Minibinder variants against a Latescibacteria nucleotidyltransferase domain protein

The target is the polymerase beta nucleotidyltransferase domain-containing protein from Latescibacteria bacterium.

Target sequence: MFETDVLDRALKARRGQRNRERVALIDHVASALRVCREKYGVREAFIVGSLIFPHRWDHKSDVDVAIGGASNHILDVMKVVEDVVERDVDVIDLDLHMSADRFRKKGMKIYG

Starting binder sequence: MEIKLRKLGKELAKLGISPNVIIAFQNTIRHAYSRGMPLETFKYKTRRIGVWHASGPPEILERLLQKVFKAYEEAINA

Predicted structure:
């Protein structure tokens, strides 16, 4: 009984910490995307992928963002976000991606 | 280097890649070249740009990327 209870408390505490890390990361990514709006004129921006789903994310997950109005600045946006999150970042170009509307529908909108 | 980008465009068109996606990769090469991006960094970052629908056959995506990488390599080694 004590061994199972200790394990259950440890697992719950770890899930809680992971969720706090996820939420903090979302805030940092959103802030970086707002800098990109100011610096590069990005028209719309979303966070997508595992980061916006508590049960799908862990600290090894990449960060996925989707942006519109910035096809000439994709690498610049990638760098700004990577510098903030210190991990690999995937950037979806909403102006050119064949499934852009799925990202708009399922993503967490930051602006636009 | 514009001659090399035009050649790349023709090669990608033969793979069935849409003109807008071709232009996006040509622009990615121009951007990386103007900033002196090393080849291995270019390869890594280019794989992380989502301009191609993931539902396409993986072998077509890989052939596309290898042609893009070769064009960049030739441009920086000229």
């Amino acid at each position: 009984m004590f061994e199972t209870d200790v394990l259950d408390r440890a697992l719950k505490a770890r899930r809680g910490q992971r969720n706090r890390e996820r939420v903090a990361l979302i805030d940092h990514v959103a802030s970086a995307l707002r800098v990109c709006r100011e610096k590069y004129g990005v028209r719309e921006a979303f966070i997508v992928g595992s980061l916006i789903f508590p049960h799908r994310w862990d600290h090894k997950s990449d960060v996925d963002v989707a942006i519109g109005g910035a096809s000439n600045h994709i690498l610049d946006v990638m760098k700004v976000v990577e510098d903030v999150v210190e991990r690999d970042v995937d950037v979806i170009d909403l102006d050119l991606h064949m499934s852009a509307d799925r990202f708009r529908k399922k993503g967490m909108k930051i602006y636009g | 280097m514009e001659i090399k980008l035009r050649k790349l465009g023709k090669e990608l068109a033969k793979l069935g890649i849409s003109p807008n996606v071709i232009i996006a990769f040509q622009n990615t090469i121009r951007h990386a070249y103007s900033r002196g991006m090393p080849l291995e960094t270019f390869k890594y970052k280019t794989r992380r740009i989502g301009v191609w629908h993931a539902s396409g056959p993986p072998e077509i995506l890989e052939r596309l990327l290898q042609k893009v990488f070769k064009a960049y390599e030739e441009a920086i080694n000229a």

Every structure and effect described here comes from a structure prediction model, and no binding was measured.

The first design makes the swap R35K in the binder's second helix, and predicted affinity is about the same. R35 forms a salt bridge with target D76, whereas lysine keeps the charge but only grazes that residue, which suggests that the full bridge is not essential. The starting binder remains the parent sequence, on which new swaps are made.

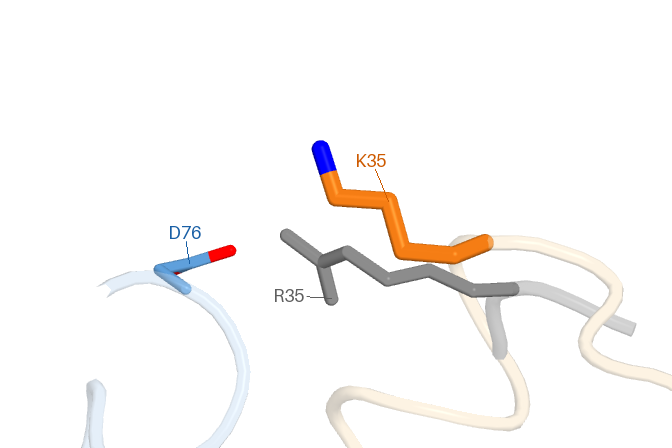
R35K beside target D76, with the old side chain in gray, the new one in orange and the target in blue. Dashes in these pictures mark polar contacts in a single prediction; a bond that most other predictions lack is treated as absent in the text.

With A32V/V51A, predicted binding is weaker. In the parent sequence, A32 lightly contacts target L75, and V51 brushes target D93 and L96. The variant cannot be placed reliably on the target, and these faint contacts do not explain why.

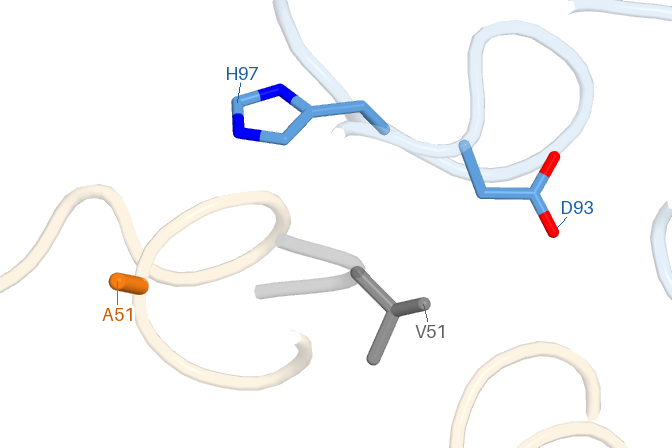
V51A overlaid on the parent pose, with target D93 and H97.

H53F, in the binder's third helix, scores below the parent sequence. H53 rests against target H97, and with phenylalanine the binding mode becomes uncertain. The swap keeps an aromatic ring but removes its nitrogens, so histidine's polarity or smaller size may matter here.

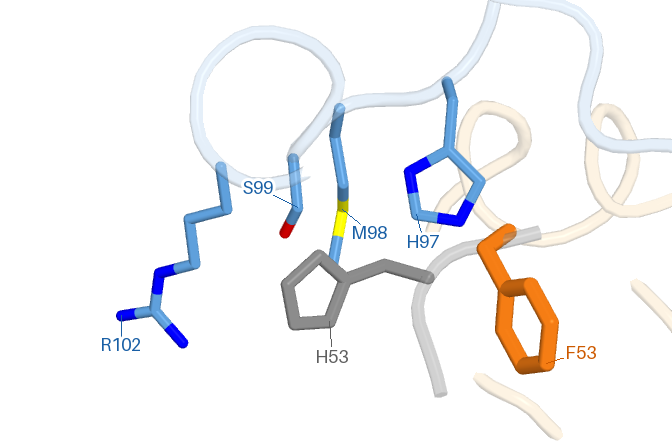
H53F with target H97, M98, S99 and R102.

Predicted affinity decreases with R48H. From the third helix, binder R48 forms salt bridges with target D62, D88 and D90 and hydrogen bonds to the backbone of target V89 and V91. Histidine, which gives no dependable complex, is shorter and mostly neutral, and probably cannot serve this acidic cluster.

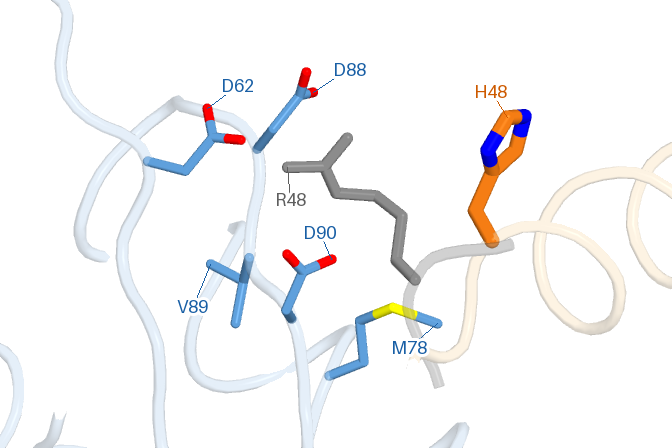
R48H among target D62, D88, V89 and D90.

The design N27H/G50V has lower predicted affinity. Binder N27 only just reaches target N72, while G50 makes a backbone hydrogen bond to target V91, on a strand. No clear docking emerges after the swaps. A branched side chain might obstruct that close backbone approach, although N27H could also contribute.

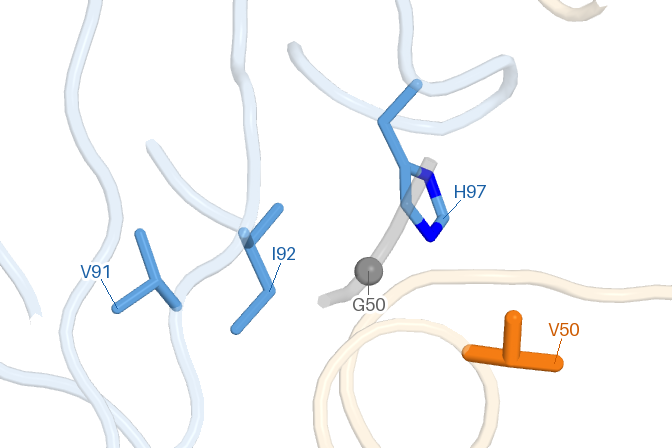
G50V superimposed on the parent pose, near target V91, I92 and H97.

R48N weakens predicted binding. The arginine's salt bridges give way to an unresolved interface. Asparagine can form hydrogen bonds, but it has neither the positive charge nor the reach that the target's aspartates appear to favor.

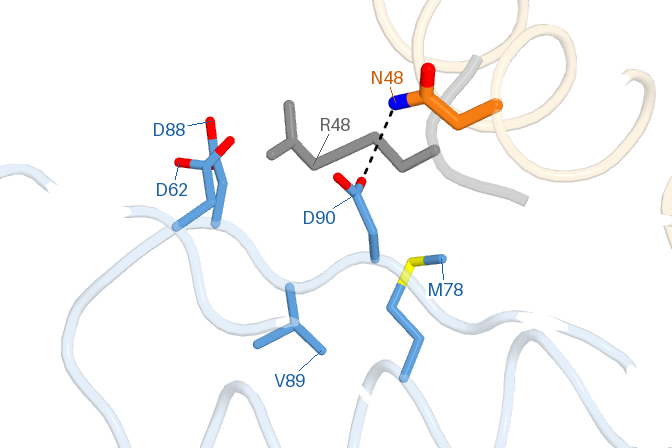
R48N with target D62, M78, D88 and D90.

The modelled interface deteriorates with A24P/A32Y. Both alanines lie in the binder's second helix, A24 in slight contact with target L96 and A32 with target L75, and the variant has no settled position. Proline may disturb the helix and tyrosine may be too bulky, but the pair does not separate these effects.

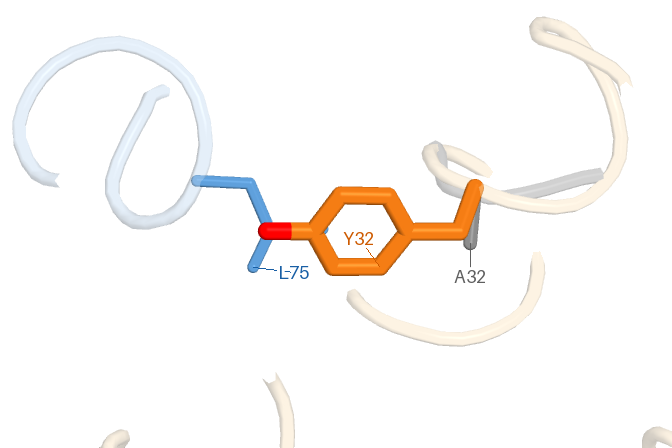
A32Y laid over the parent pose, next to target L75.

N27H/G50T scores below the parent sequence. The model offers no trustworthy arrangement in which to check the backbone bond from binder position 50 to target V91. Threonine branches much as valine does and could crowd the same strand, but both glycine swaps come with N27H, so the cause stays open.

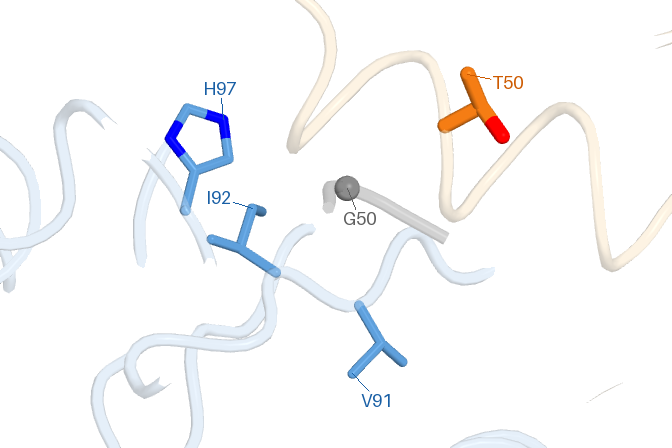
G50T on the parent pose, with target V91, I92 and H97.

For A24D alone, predicted affinity is lower. The binder's light touch on target L96 is replaced by an uncertain placement. A likely reason is that a carboxylate suits neither the nonpolar leucine nor the negative charge of nearby target D93.

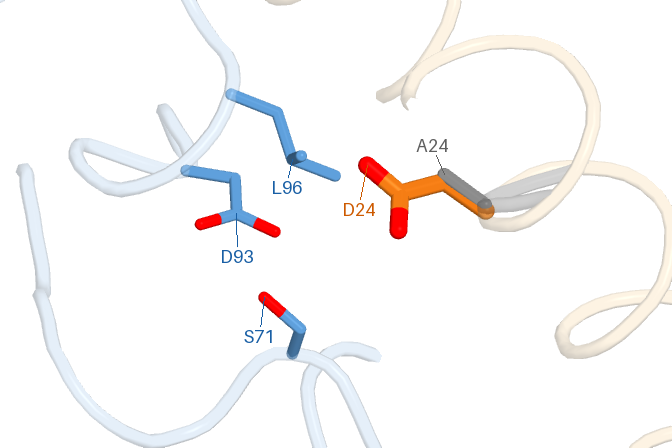
A24D overlaid on the parent pose, with target S71, D93 and L96.

Combining M37F/R48K gives weaker predicted binding. Binder M37, in a loop, skims target L75, and R48 engages the acidic cluster; the variant does not dock convincingly. Lysine keeps the charge but lacks arginine's broad guanidinium group, which can bridge several carboxylates. That may be the difference, though M37F cannot be ruled out.

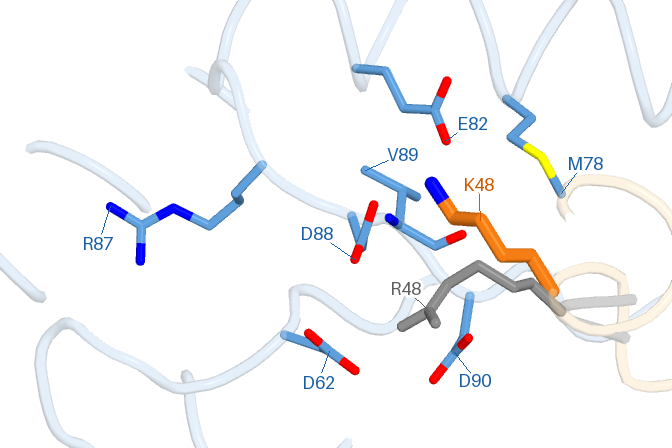
R48K placed on the parent pose, among target D62, E82, D88 and D90.

R48M lowers predicted affinity. Methionine is long and flexible enough to imitate some of arginine's packing against target D88 and D90, but it cannot form salt bridges. The complex is poorly defined, suggesting that length alone is insufficient.

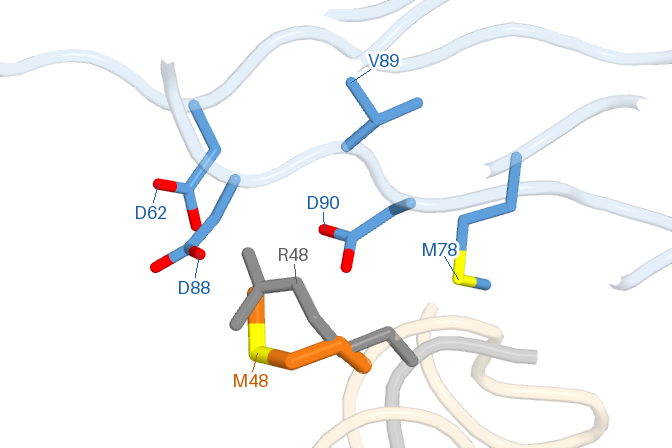
R48M superimposed on the parent pose, with target D62, D88 and D90.

With R48I, the modelled interface deteriorates. A short, branched hydrocarbon replaces the side chain that pairs with target D62, D88 and D90, and no reliable binding geometry results. Those carboxylates presumably lose their counter-charge.

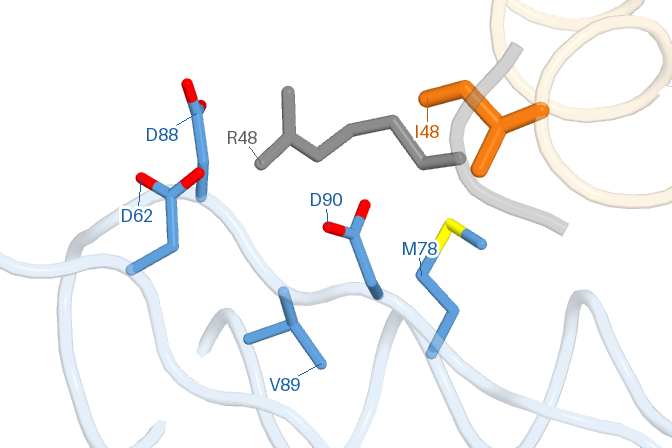
R48I near target D62, M78, D88 and D90.

The R48L design scores below the parent sequence, and its position on the target is unclear. Leucine generally suits a helix better than isoleucine does, so the shared outcome points to the missing arginine contacts more than to helix stability. None of the swaps so far is carried forward.

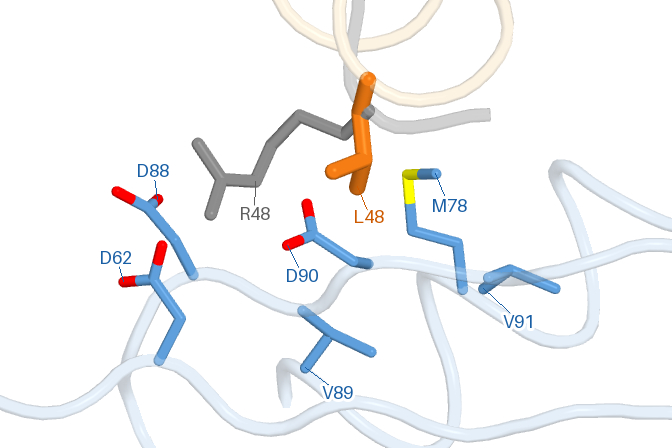
R48L laid over the parent pose, with target D62, D88, D90 and V91.

Predicted binding is weaker for A24Q/I49L. In the parent sequence, A24 sits at the edge of target L96 and I49 packs against target I74, while the variant's contacts cannot be assigned with confidence. Either a polar glutamine beside the target leucine or the altered branching at binder position 49 could be responsible.

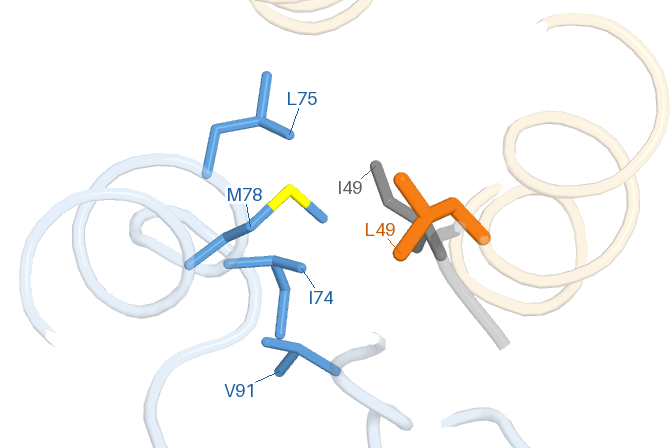
I49L with target I74, L75, M78 and V91.

With A24V/W52M, predicted affinity is much higher. Binder V24 packs against target L96, which alanine hardly reached. M52 keeps the backbone hydrogen bond that W52 made to target H97 and adds packing against the target strand residues D90 and I92. Elsewhere, binder N20 gains a hydrogen bond to the backbone of target L96, binder I23 settles against the same leucine, and binder H53 meets target I92, although binder I49 loses its packing on target I74.

Valine plausibly supplies a little more nonpolar surface for the leucine, and flexible methionine may fit along the strand better than a rigid indole. Neither swap is tested alone, so the gain belongs to the pair. This design becomes the parent sequence.

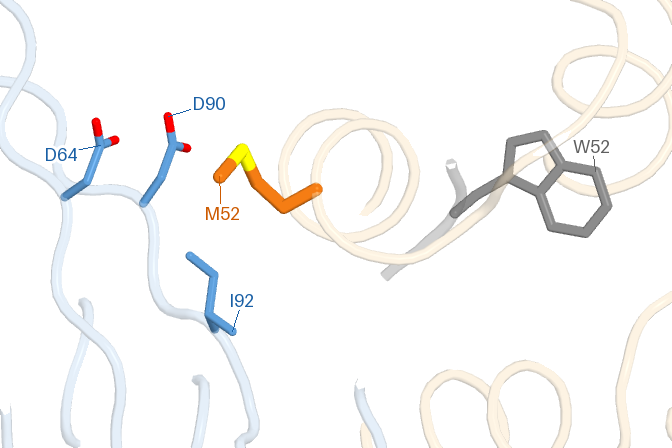
W52M with the earlier binder laid onto the new pose, beside target D64, D90 and I92.

On this background, R35S/R48G decreases predicted affinity sharply. In the parent sequence, R35 pairs with target D76 and R48 with target D88 and D90; without them the model finds no credible placement. The earlier single swaps make the loss of R48 a likely cause, but removing the charge at binder position 35 may add to it.

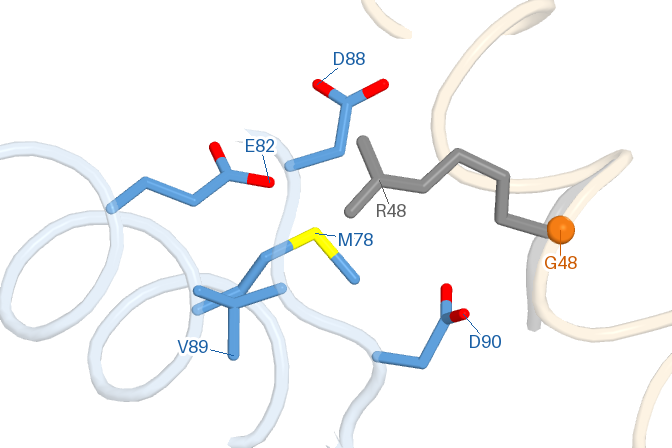
R48G overlaid on the parent pose, with target M78, E82, D88 and D90.

N20L/S55I scores far below the parent sequence. Binder N20, in the second helix, packs against target L96 and hydrogen bonds to its backbone. A leucine side chain cannot make that bond and only brushes target D95 and L96. Binder S55, in a loop, has a marginal contact with target M98, and I55 has no persistent partner.

The rest of the interface shifts too. Binder I23 loses its packing on target L96, and binder H31 on target H73, while binder N27, I49 and H53 gain contacts with target N72, I74 and D93, respectively. The looser hold around target L96 may outweigh those additions, though the two swaps are not separated. Neither is kept.

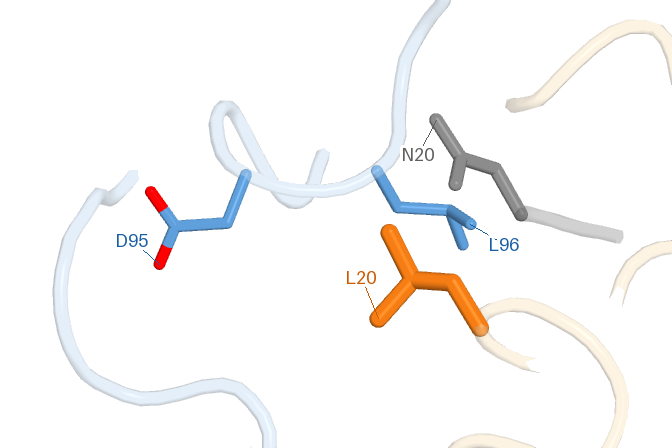
N20L next to target D95 and L96.

Predicted affinity increases with H31Q, in the binder's second helix. H31 hydrogen bonds to target D76 and to the backbone of target N72 and L75. Q31 instead bonds to the backbone of target S71, I74 and L75 and packs along target N72 through L75. Its flexible amide can both donate and accept hydrogen bonds, and may better match the backbone where this target loop enters a helix. The gain comes even though the residue gives up target D76 and binder K45 no longer packs against target L75. The swap is carried forward.

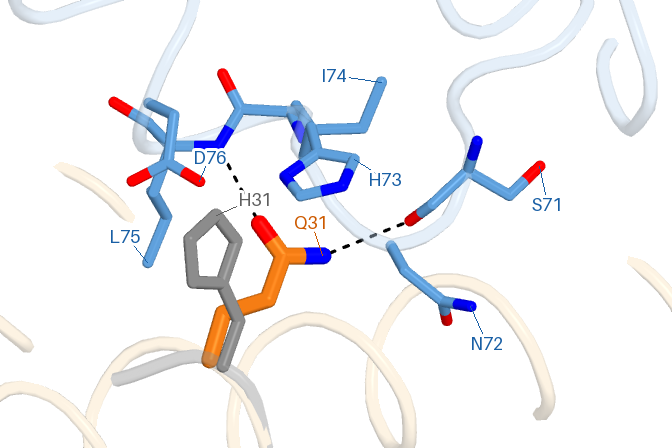
H31Q alongside target S71, N72, H73, I74, L75 and D76.

The best design in the series is A24V/H31Q/W52M, with much stronger predicted binding than the starting binder and a confidently modelled interface.

Final binder sequence: MEIKLRKLGKELAKLGISPNVIIVFQNTIRQAYSRGMPLETFKYKTRRIGVMHASGPPEILERLLQKVFKAYEEAINA

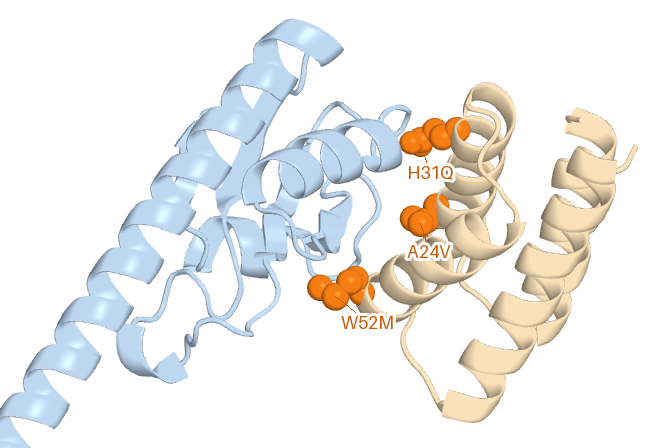
The final complex, with the target in pale blue, the binder in pale orange and the A24V, H31Q and W52M side chains as orange spheres.

Against this target, the predictions favor arginine at binder position 48, facing target D62, D88 and D90. They also favor surrounding target L96 with a hydrogen-bonding N20 and nonpolar I23 and V24 from the binder, and using glutamine at position 31 to meet the target backbone between S71 and L75. Along the target's strand and the loop after it, the preferred design has flexible M52, tested only together with V24, and a polar ring in H53 against target I92 and H97. Supporting contacts run from binder T28 to target L75, binder Y44 to target D88, binder K45 to target M78 and E82, and binder I49 to target M78. Near target D76, arginine and lysine do about equally well at binder position 35.

The predictions argue most directly against replacing binder R48, placing aspartate at position 24 or putting phenylalanine at position 53. With less certainty, because these swaps come only in pairs, they also disfavor branched residues at binder position 50, larger ones at 32, proline or glutamine at 24, and leucine at 20.